Reshaping a nanobody against a Sphingomonas histidine kinase

The target is a histidine kinase from Sphingomonas, or possibly one domain of it: MCHALVIEDDWLIADHIICLIEQAGATSIAQADTQDAAIEQARHRRPDIIVSDVKLLEGTGPAAVQRILSQYGDLPVIFVTGTPEDCIPFAPPMVILNKPVNDAVVVDTFRRLAPR

The starting nanobody, numbered sequentially along its chain, is: EVQLLESGGGLVQPGGSLRLSCAASGFTFSNDPMSWVRQAPGKGPEWVSGISKRGRRIYYARSVKGRFTISRDNSKNTLYLQMNSLRAEDTAVYYCARADSSAQRYRDPFDEKYRGQGTLVTVSS

Co-folded model of the target and the binder:
């Protein structure tokens, strides 16, 4: 069982990521399109892994992730970004993937990081 | 050849309802996420709603959430938009568009190659 939180405000990118991580083994998925929504979704149900964009129309992925990790301890995180230099601080287990992403890399990274 | 044919537009009073349809052909409809976009007179295009290829995930623009319902019937190659509680600001040409989130097959839903010719919705007293 693997509950993933996807933090992405572009519906098409979010849908694509969701399809890939379902293929990679996610059994349930919450999606949030803002920093505050991501924090609320994590409070509602703790994720086993997070897949996040960096920039959002309201807030940022790193700020949401930082808040979530401060409340629940370390969780695997995959950032998908066109600006990897904006992902700091960087704490394991955390991986940064550059846009445009390769589908196989997303699936393989998710499988490697997701809890067993 | 890929074709998308929108229908169901018309004149309606504020608070009224319309159901738009989009008939798709020339591609495997069930392989593509689909969307509705609109363009009000004198304004730039605006995304309205999206639906995943199997219809399990559904997305709405904030301006229409709670009032509009997107759906698809993959057995009929048809996309739908149920529009309720219509407002004057919903007046626009509505387009059905193919979407593809794959990095290898990006399609801009505002590109004329990936949308139909549109159906006009007018909301007026």
């Amino acid at each position: 069982m693997c509950h993933a939180l996807v933090i992405e405000d572009d519906w098409l990118i979010a849908d694509h990521i969701i399809c890939l991580i379902e293929q990679a083994g996610a059994t349930s998925i919450a999606q949030a399109d803002t920093q505050d929504a991501a924090i609320e979704q994590a409070r509602h149900r703790r994720p086993d892994i997070i897949v996040s964009d960096v920039k959002l129309l309201e807030g940022t992925g790193p700020a949401a992730v930082q808040r979530i990790l401060s409340q629940y301890g370390d969780l695997p995180v995959i950032f998908v970004t066109g600006t990897p230099e904006d992902c700091i601080p960087f704490a394991p287990p955390m991986v940064i993937l550059n846009k445009p992403v390769n589908d196989a890399v997303v699936v393989d990274t998710f499988r490697r990081l997701a809890p067993r | 050849e890929v074709q998308l044919l929108e229908s169901g537009g018309g004149l309606v009073q504020p608070g009224g309802s319309l159901r738009l349809s989009c008939a798709a052909s020339g591609f495997t409809f069930s392989n593509d996420p689909m969307s509705w976009v609109r363009q009000a007179p004198g304004k730039g295009p605006e995304w309205v709603s999206g639906i995943s290829k199997r219809g399990r995930r559904i997305y709405y623009a904030r301006s229409v959430k709670g009032r509009f319902t997107i759906s698809r019937d993959n057995s009929k190659n048809t996309l739908y938009l149920q529009m309720n509680s219509l407002r004057a600001e919903d007046t626009a040409v509505y387009y059905c568009a193919r979407a593809d989130s794959s990095a290898q097959r990006y399609r801009d839903p505002f590109d004329e190659k990936y949308r139909g010719q549109g159906t006009l919705v007018t909301v007026s007293s």

Every structure and binding outcome here is computed rather than measured.

Does giving the binder tyrosine in place of Asp100 and tryptophan in place of Ala103 do anything to binding at all? Yes, it is predicted to strengthen it. Both positions lie in the CDR3 loop, and position 100 only grazes target Leu12 either way. Ala103 hardly reaches the target, but Trp103 lies against its Ile13, His16, Ile17, Leu20, Val80, Val101 and Val106, and hydrogen bonds to its Asp103 and Val101 backbone. A large ring plausibly suits this mostly hydrophobic patch. Binder Arg105 also gains salt bridges to target Glu8, Asp9 and Asp53. This candidate, with both changes, becomes the running best.

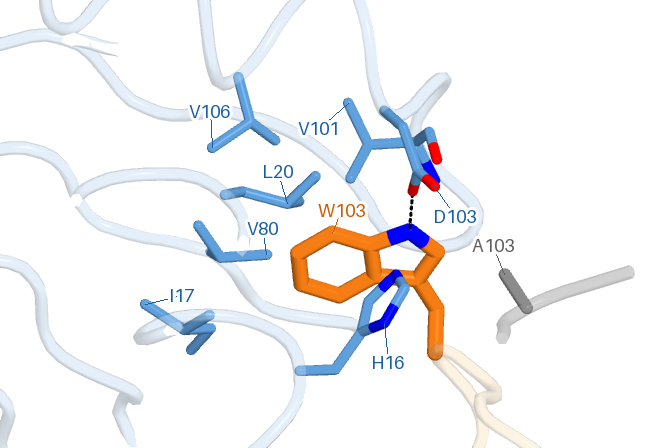
Tryptophan (orange) in place of Ala103 (gray, overlaid on the new pose), with target residues including His16, Ile17 and Val101 in blue. In every panel, a dashed line is a polar contact in that particular model; the text counts only contacts that most of the models share.

Which direction does affinity move with tyrosine in place of Ser52 and arginine in place of Tyr59? Sharply downward, the prediction says. In CDR2, Ser52 only brushes target Asp15, while Tyr59 rests against target Trp11 and Asp15 and hydrogen bonds to the latter. The candidate has no reliable modelled pose, so its contacts are unknown.

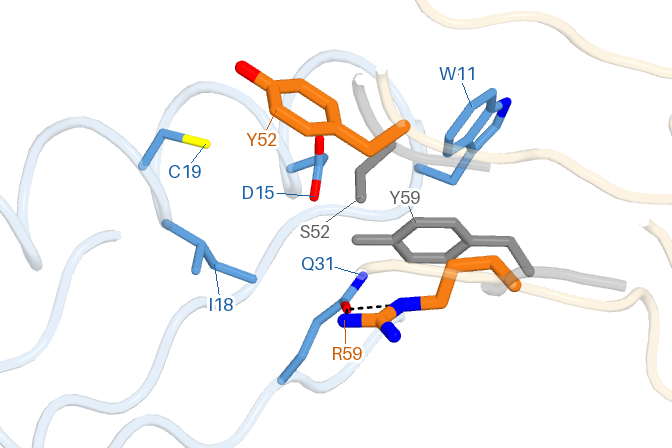
Tyrosine in place of Ser52 and arginine in place of Tyr59, with target Trp11, Asp15 and Ile18.

How does serine in place of Arg105 affect complex formation? It is predicted to disfavour it. Arginine pairs with target Glu8, Asp9 and Asp53 and hydrogen bonds to the backbone of target Lys55, while serine makes no lasting contact. A long, positive side chain appears useful beside this acidic cluster, even with the target's positive Lys99 nearby.

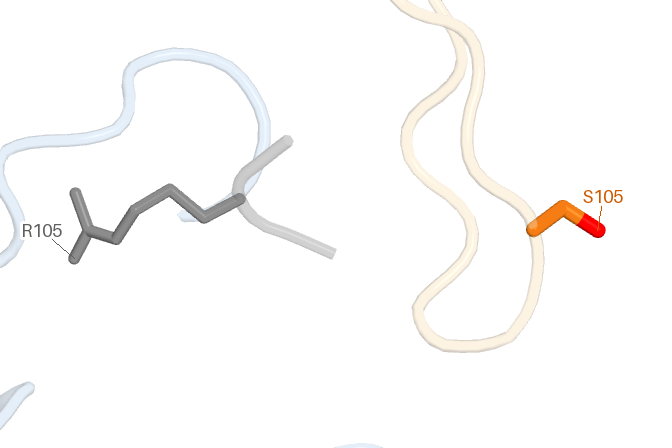
Serine in place of Arg105, with the earlier binder overlaid on the new pose.

Do tryptophan in place of Ser35 and glutamine in place of Tyr59 leave affinity intact? No, predicted affinity drops steeply. Ser35, in CDR1, sits at the edge of target Trp11. Added bulk there, or the missing ring at 59, could disturb the fit around that residue, but the pose is too uncertain to tell.

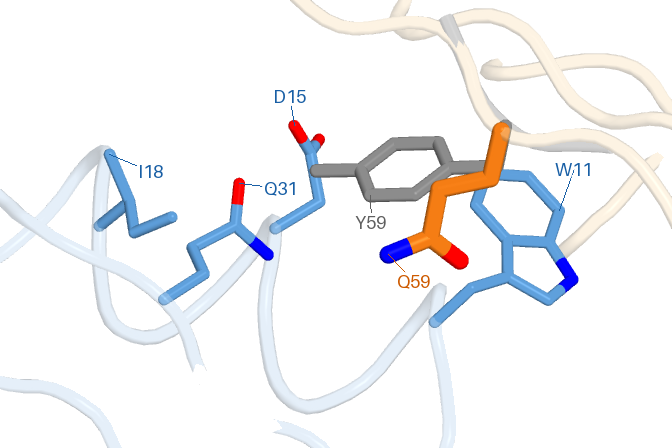
Glutamine in place of Tyr59, overlaid on the earlier pose with target Trp11 and Asp15.

What's the binding verdict on leucine in place of Arg107? Unfavourable, with weaker binding predicted. Both side chains lean on target Leu12 from CDR3, so the local contact doesn't explain it. Binder Arg105 loses its salt bridges, however, which suggests an indirect effect through the loop.

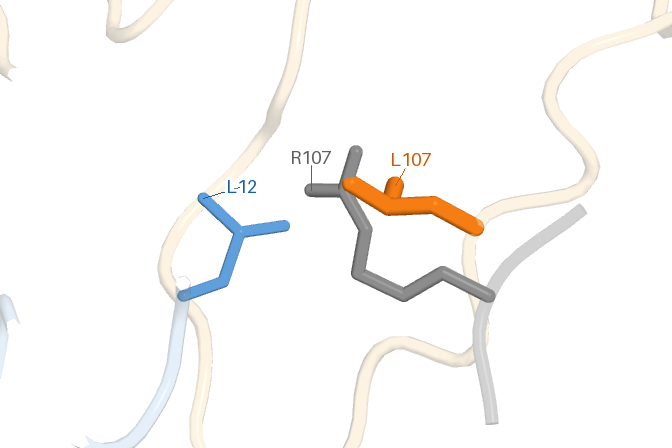
Leucine in place of Arg107, with target Leu12.

Does valine in place of Tyr100 do anything to binding? Not really, it is predicted to be about neutral. Both residues merely skim target Leu12, so the ring seems to add little. The running best keeps Tyr100.

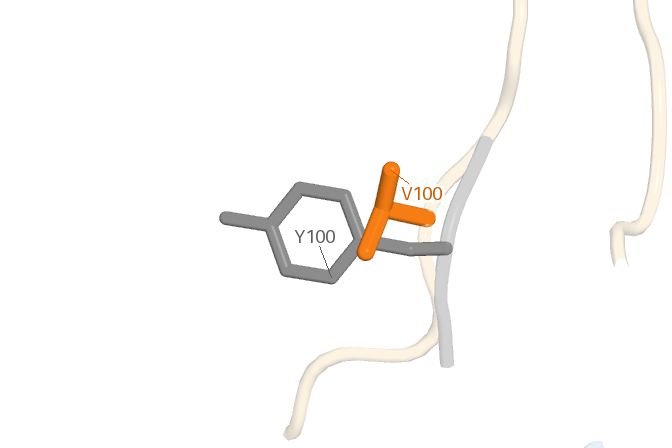
Valine in place of Tyr100, with no target residue near enough to draw.

Which way does affinity go with glycine in place of Trp103? Downward, in the prediction. Glycine has no side chain to cover the hydrophobic patch or reproduce tryptophan's hydrogen bonding, and the binder can no longer be placed with confidence. Alongside the previous result, this points to Trp103 as the source of the first candidate's gain.

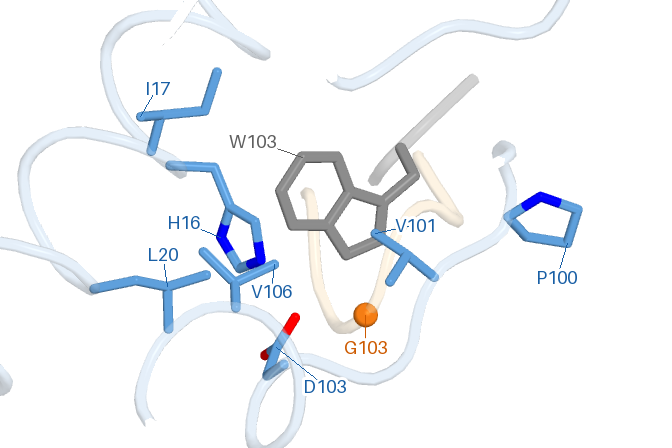
Glycine in place of Trp103, overlaid on the earlier pose with target His16, Ile17, Leu20 and Val101.

What happens to complex formation with isoleucine in place of Tyr59 and lysine in place of Arg105? It is predicted to be strongly disfavoured. Lysine keeps the charge that faces the target's acidic cluster, whereas isoleucine cannot supply tyrosine's hydrogen bond to target Asp15. Without a trustworthy pose, this candidate alone cannot separate the two effects.

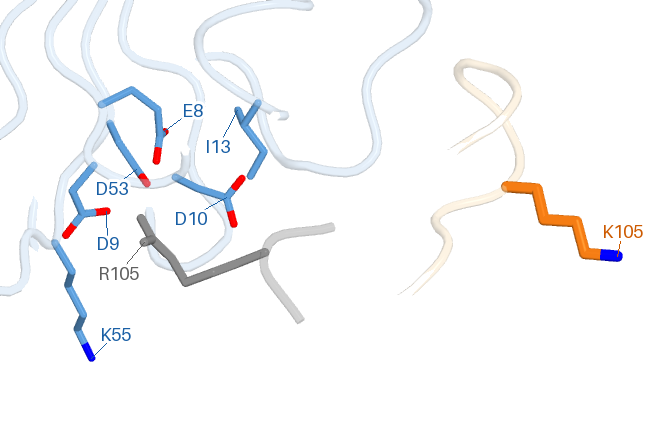
Lysine in place of Arg105, overlaid on the earlier pose with target Glu8, Asp9 and Asp53.

Does valine in place of Tyr59 leave affinity intact? No, computed affinity falls a long way, and no dependable pose emerges. Here position 59 changes alone. Valine is hydrophobic but short, and probably cannot replace a ring that meets target Trp11 and Asp15 while carrying a hydroxyl for hydrogen bonding. Losing Tyr59 could therefore account for the earlier pairs that removed it.

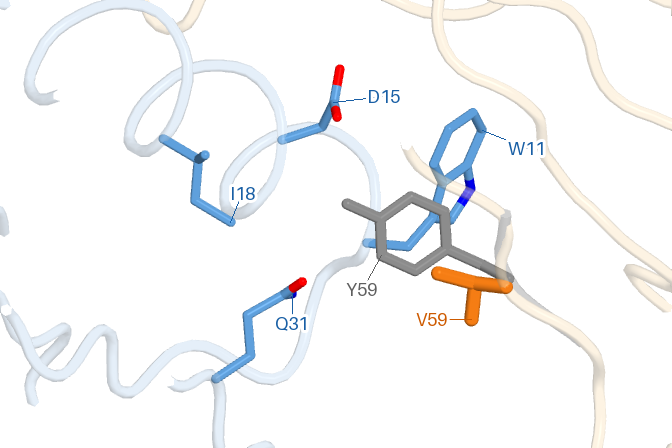
Valine in place of Tyr59, overlaid on the earlier pose with target Trp11, Asp15 and Ile18.

What's the verdict on lysine in place of Ser52 and tryptophan in place of Arg57? Much weaker predicted binding. Arg57, in CDR2, forms salt bridges with Asp15 and Glu22 on a target helix and lies against Ile18 between them. Tryptophan has no charge for those acids, though the pose is unresolved and the lysine may share the blame.

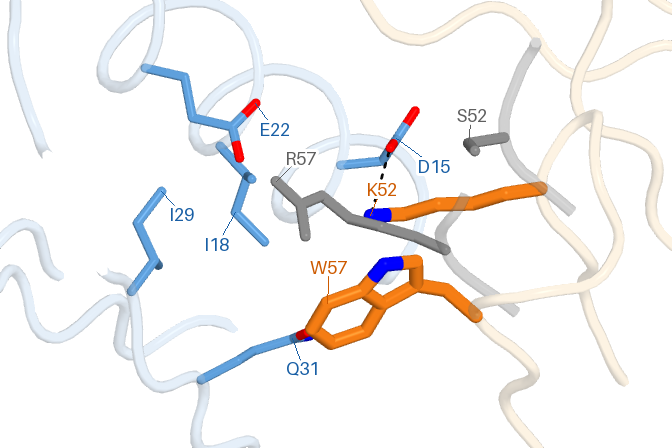
Lysine in place of Ser52 and tryptophan in place of Arg57, with target Asp15, Ile18 and Glu22.

Do phenylalanine in place of Gly50 and asparagine in place of Ser52 affect binding at all? Yes, they are expected to weaken it greatly. The small originals in CDR2 lightly touch target Trp11 and Asp15, respectively. There may be little room for anything larger, but no reliable pose is available to confirm crowding.

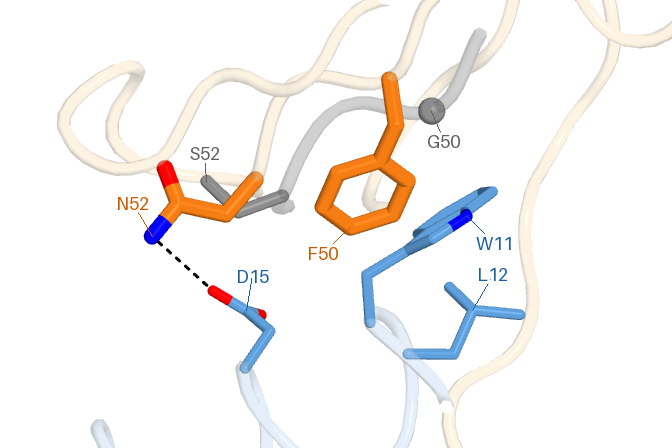
Phenylalanine in place of Gly50 and asparagine in place of Ser52, with target Trp11, Leu12 and Asp15.

Where does affinity move with serine in place of Arg57 and tyrosine in place of Trp103? Far downward, by prediction. Serine cannot form arginine's salt bridges, and tyrosine offers the hydrophobic patch a smaller ring. The binder's placement is uncertain, and the pairing leaves open whether tyrosine alone would serve.

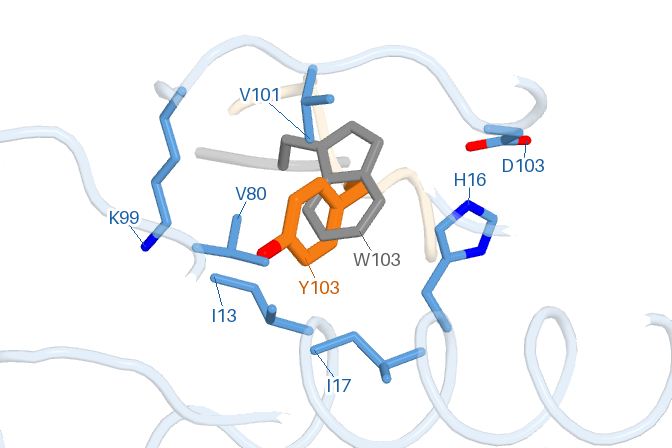
Tyrosine in place of Trp103, with target Ile13, His16, Ile17 and Val101.

How does complex formation respond to valine in place of Trp103 and serine in place of Arg105? It is predicted to be disfavoured. CDR3 gives up both its ring on the hydrophobic patch and its charge at the acidic cluster. No convincing pose results, but the outcome agrees with the single changes at these positions.

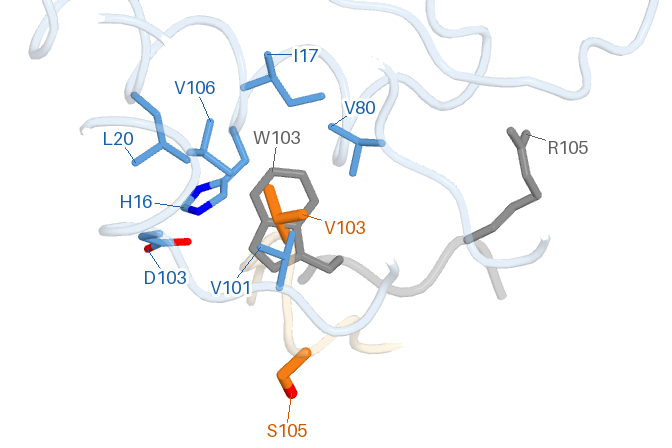
Valine in place of Trp103 and serine in place of Arg105, with target His16, Ile17 and Leu20.

Do proline in place of Ser101 and lysine in place of Arg105 leave affinity where it is? No, predicted affinity rises. In the running best, Ser101 only brushes target His16, whereas proline sits against it and may stiffen CDR3. Lysine keeps arginine's salt bridges and backbone hydrogen bond, adds contact with target Asp10 and Ile13, and no longer puts its charge close to target Lys99. Binder Trp103 does lose its hydrogen bond to target Asp103. Neither change can be credited alone, and both enter the running best.

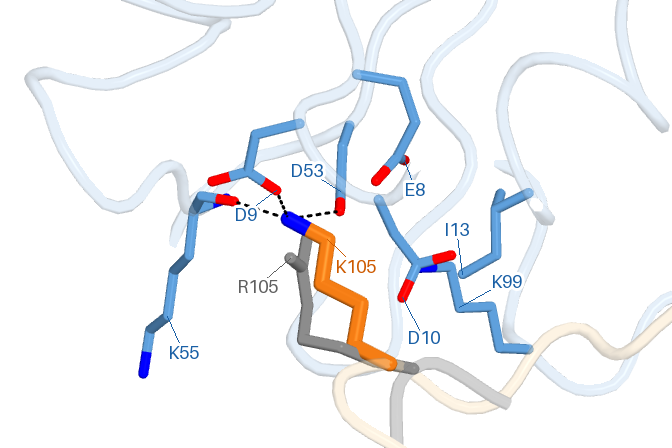
Lysine in place of Arg105, with target Glu8, Asp9, Asp10, Ile13 and Asp53.

What's the binding verdict on leucine in place of Pro109? Favourable, with much stronger binding predicted. This CDR3 proline has no consistent contact, while leucine reaches target Leu12, a natural hydrophobic partner. Binder Ser102 now meets target His16, and Trp103 gains hydrogen bonds to target His16 and Asp103. In exchange, binder Ala99 leaves target Trp11, and Lys105 loses its bridges to target Glu8 and Asp9. The gain may reflect both new packing and a loop that settles differently without proline. This candidate becomes the running best.

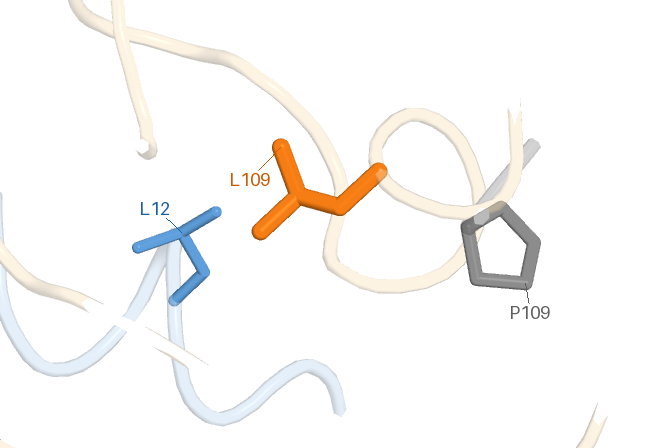
Leucine in place of Pro109, with target Leu12.

Do tryptophan in place of Ser35 and phenylalanine in place of Tyr59 do anything to binding? Yes, they are predicted to weaken it severely. Trp35 presses on target Trp11, which serine only grazed. Phe59 keeps tyrosine's packing but lacks its hydrogen bond to target Asp15. Elsewhere, binder Arg62 gains a salt bridge to target Asp33, but Trp103 loses its hydrogen bond to target His16 and Lys105 nears the like charge of target Lys99. The missing hydroxyl or a shifted fit could be responsible.

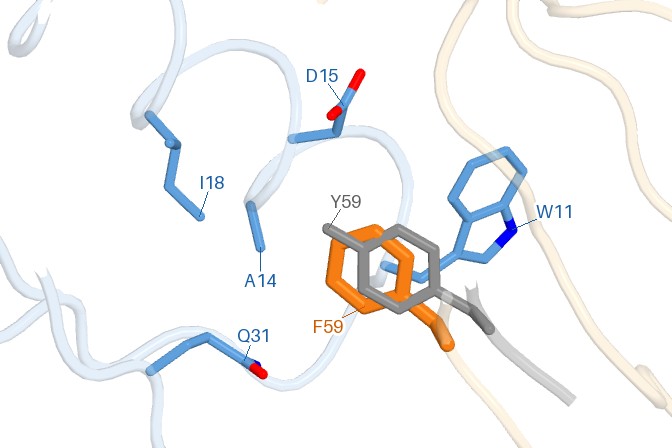
Phenylalanine in place of Tyr59, with target Trp11, Ala14 and Asp15.

Which direction does affinity take with valine in place of Trp103 on its own? Steeply downward, in the prediction. Valine keeps none of tryptophan's contacts, apparently being too short to reach the patch. Its neighbours let go too, with binder Ser102 leaving target His16 and binder Tyr106 leaving target Asp10.

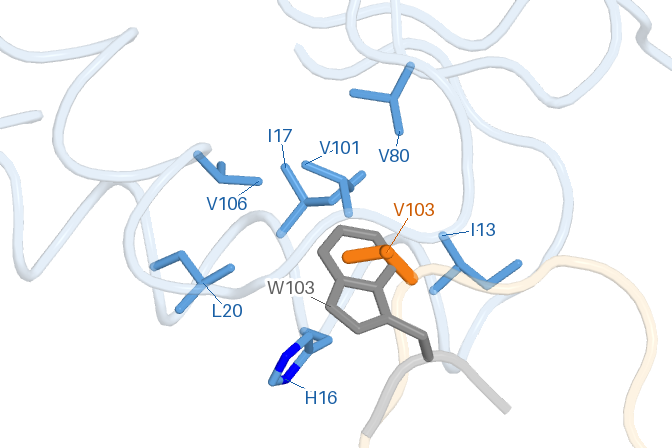
Valine in place of Trp103, with target Ile13, His16, Ile17 and Val80.

What does alanine in place of Trp103 do to complex formation? It is predicted to disfavour it. Alanine abandons the patch and only grazes target Leu12, and binder Ser102 again leaves target His16. New contacts from binder Ser35, Tyr59 and Arg62 to target Trp11, Gln31 and Glu58, respectively, may explain why the loss is milder than with valine.

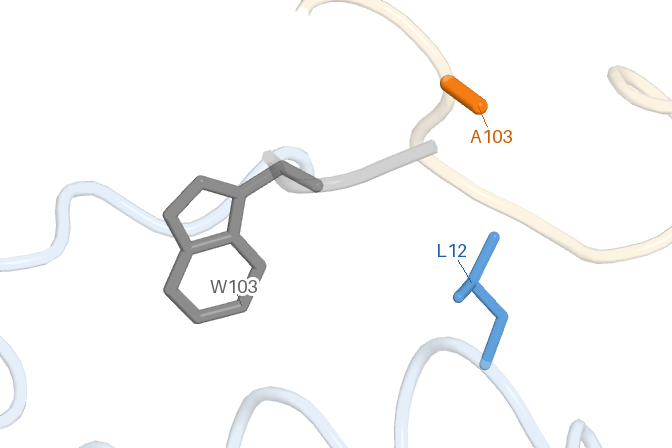
Alanine in place of Trp103, with the earlier binder overlaid on the new pose and target Leu12 drawn.

The best design overall carries Tyr100, Pro101, Trp103, Lys105 and Leu109, and is predicted to bind far better than the start, with a confidently modelled interface: EVQLLESGGGLVQPGGSLRLSCAASGFTFSNDPMSWVRQAPGKGPEWVSGISKRGRRIYYARSVKGRFTISRDNSKNTLYLQMNSLRAEDTAVYYCARAYPSWQKYRDLFDEKYRGQGTLVTVSS

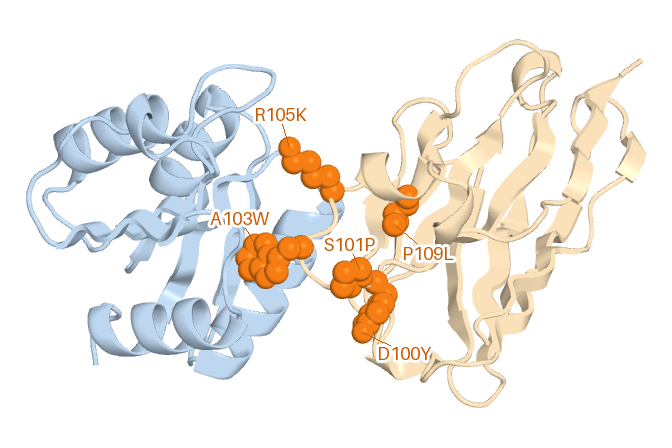
The final complex, with the target pale blue, the binder pale orange and side chains that differ from the start as orange spheres.

Against this target, the predictions favour hydrophobic reach from CDR3. Binder position 103 wants tryptophan, which covers the patch around target Ile17, Leu20 and Val101 while making hydrogen bonds, and position 109 does well with leucine against target Leu12. Proline at 101 and lysine at 105 are favoured as a pair. Arginine beats serine at 105, although salt bridges there are not a firm feature of the final interface. Position 100 accepts either tyrosine or valine.

The predictions also favour keeping the binder's hold along the target helix: Pro33 and Trp47 against target Trp11, Tyr59 against target Trp11 and Asp15, Arg56 paired with target Glu22, and Arg57 with both acids. They argue against small residues at 103, valine at 59 and leucine at 107. Larger residues at 35, 50 and 52, and the loss of Arg57, also look best avoided, though that evidence comes only from paired changes.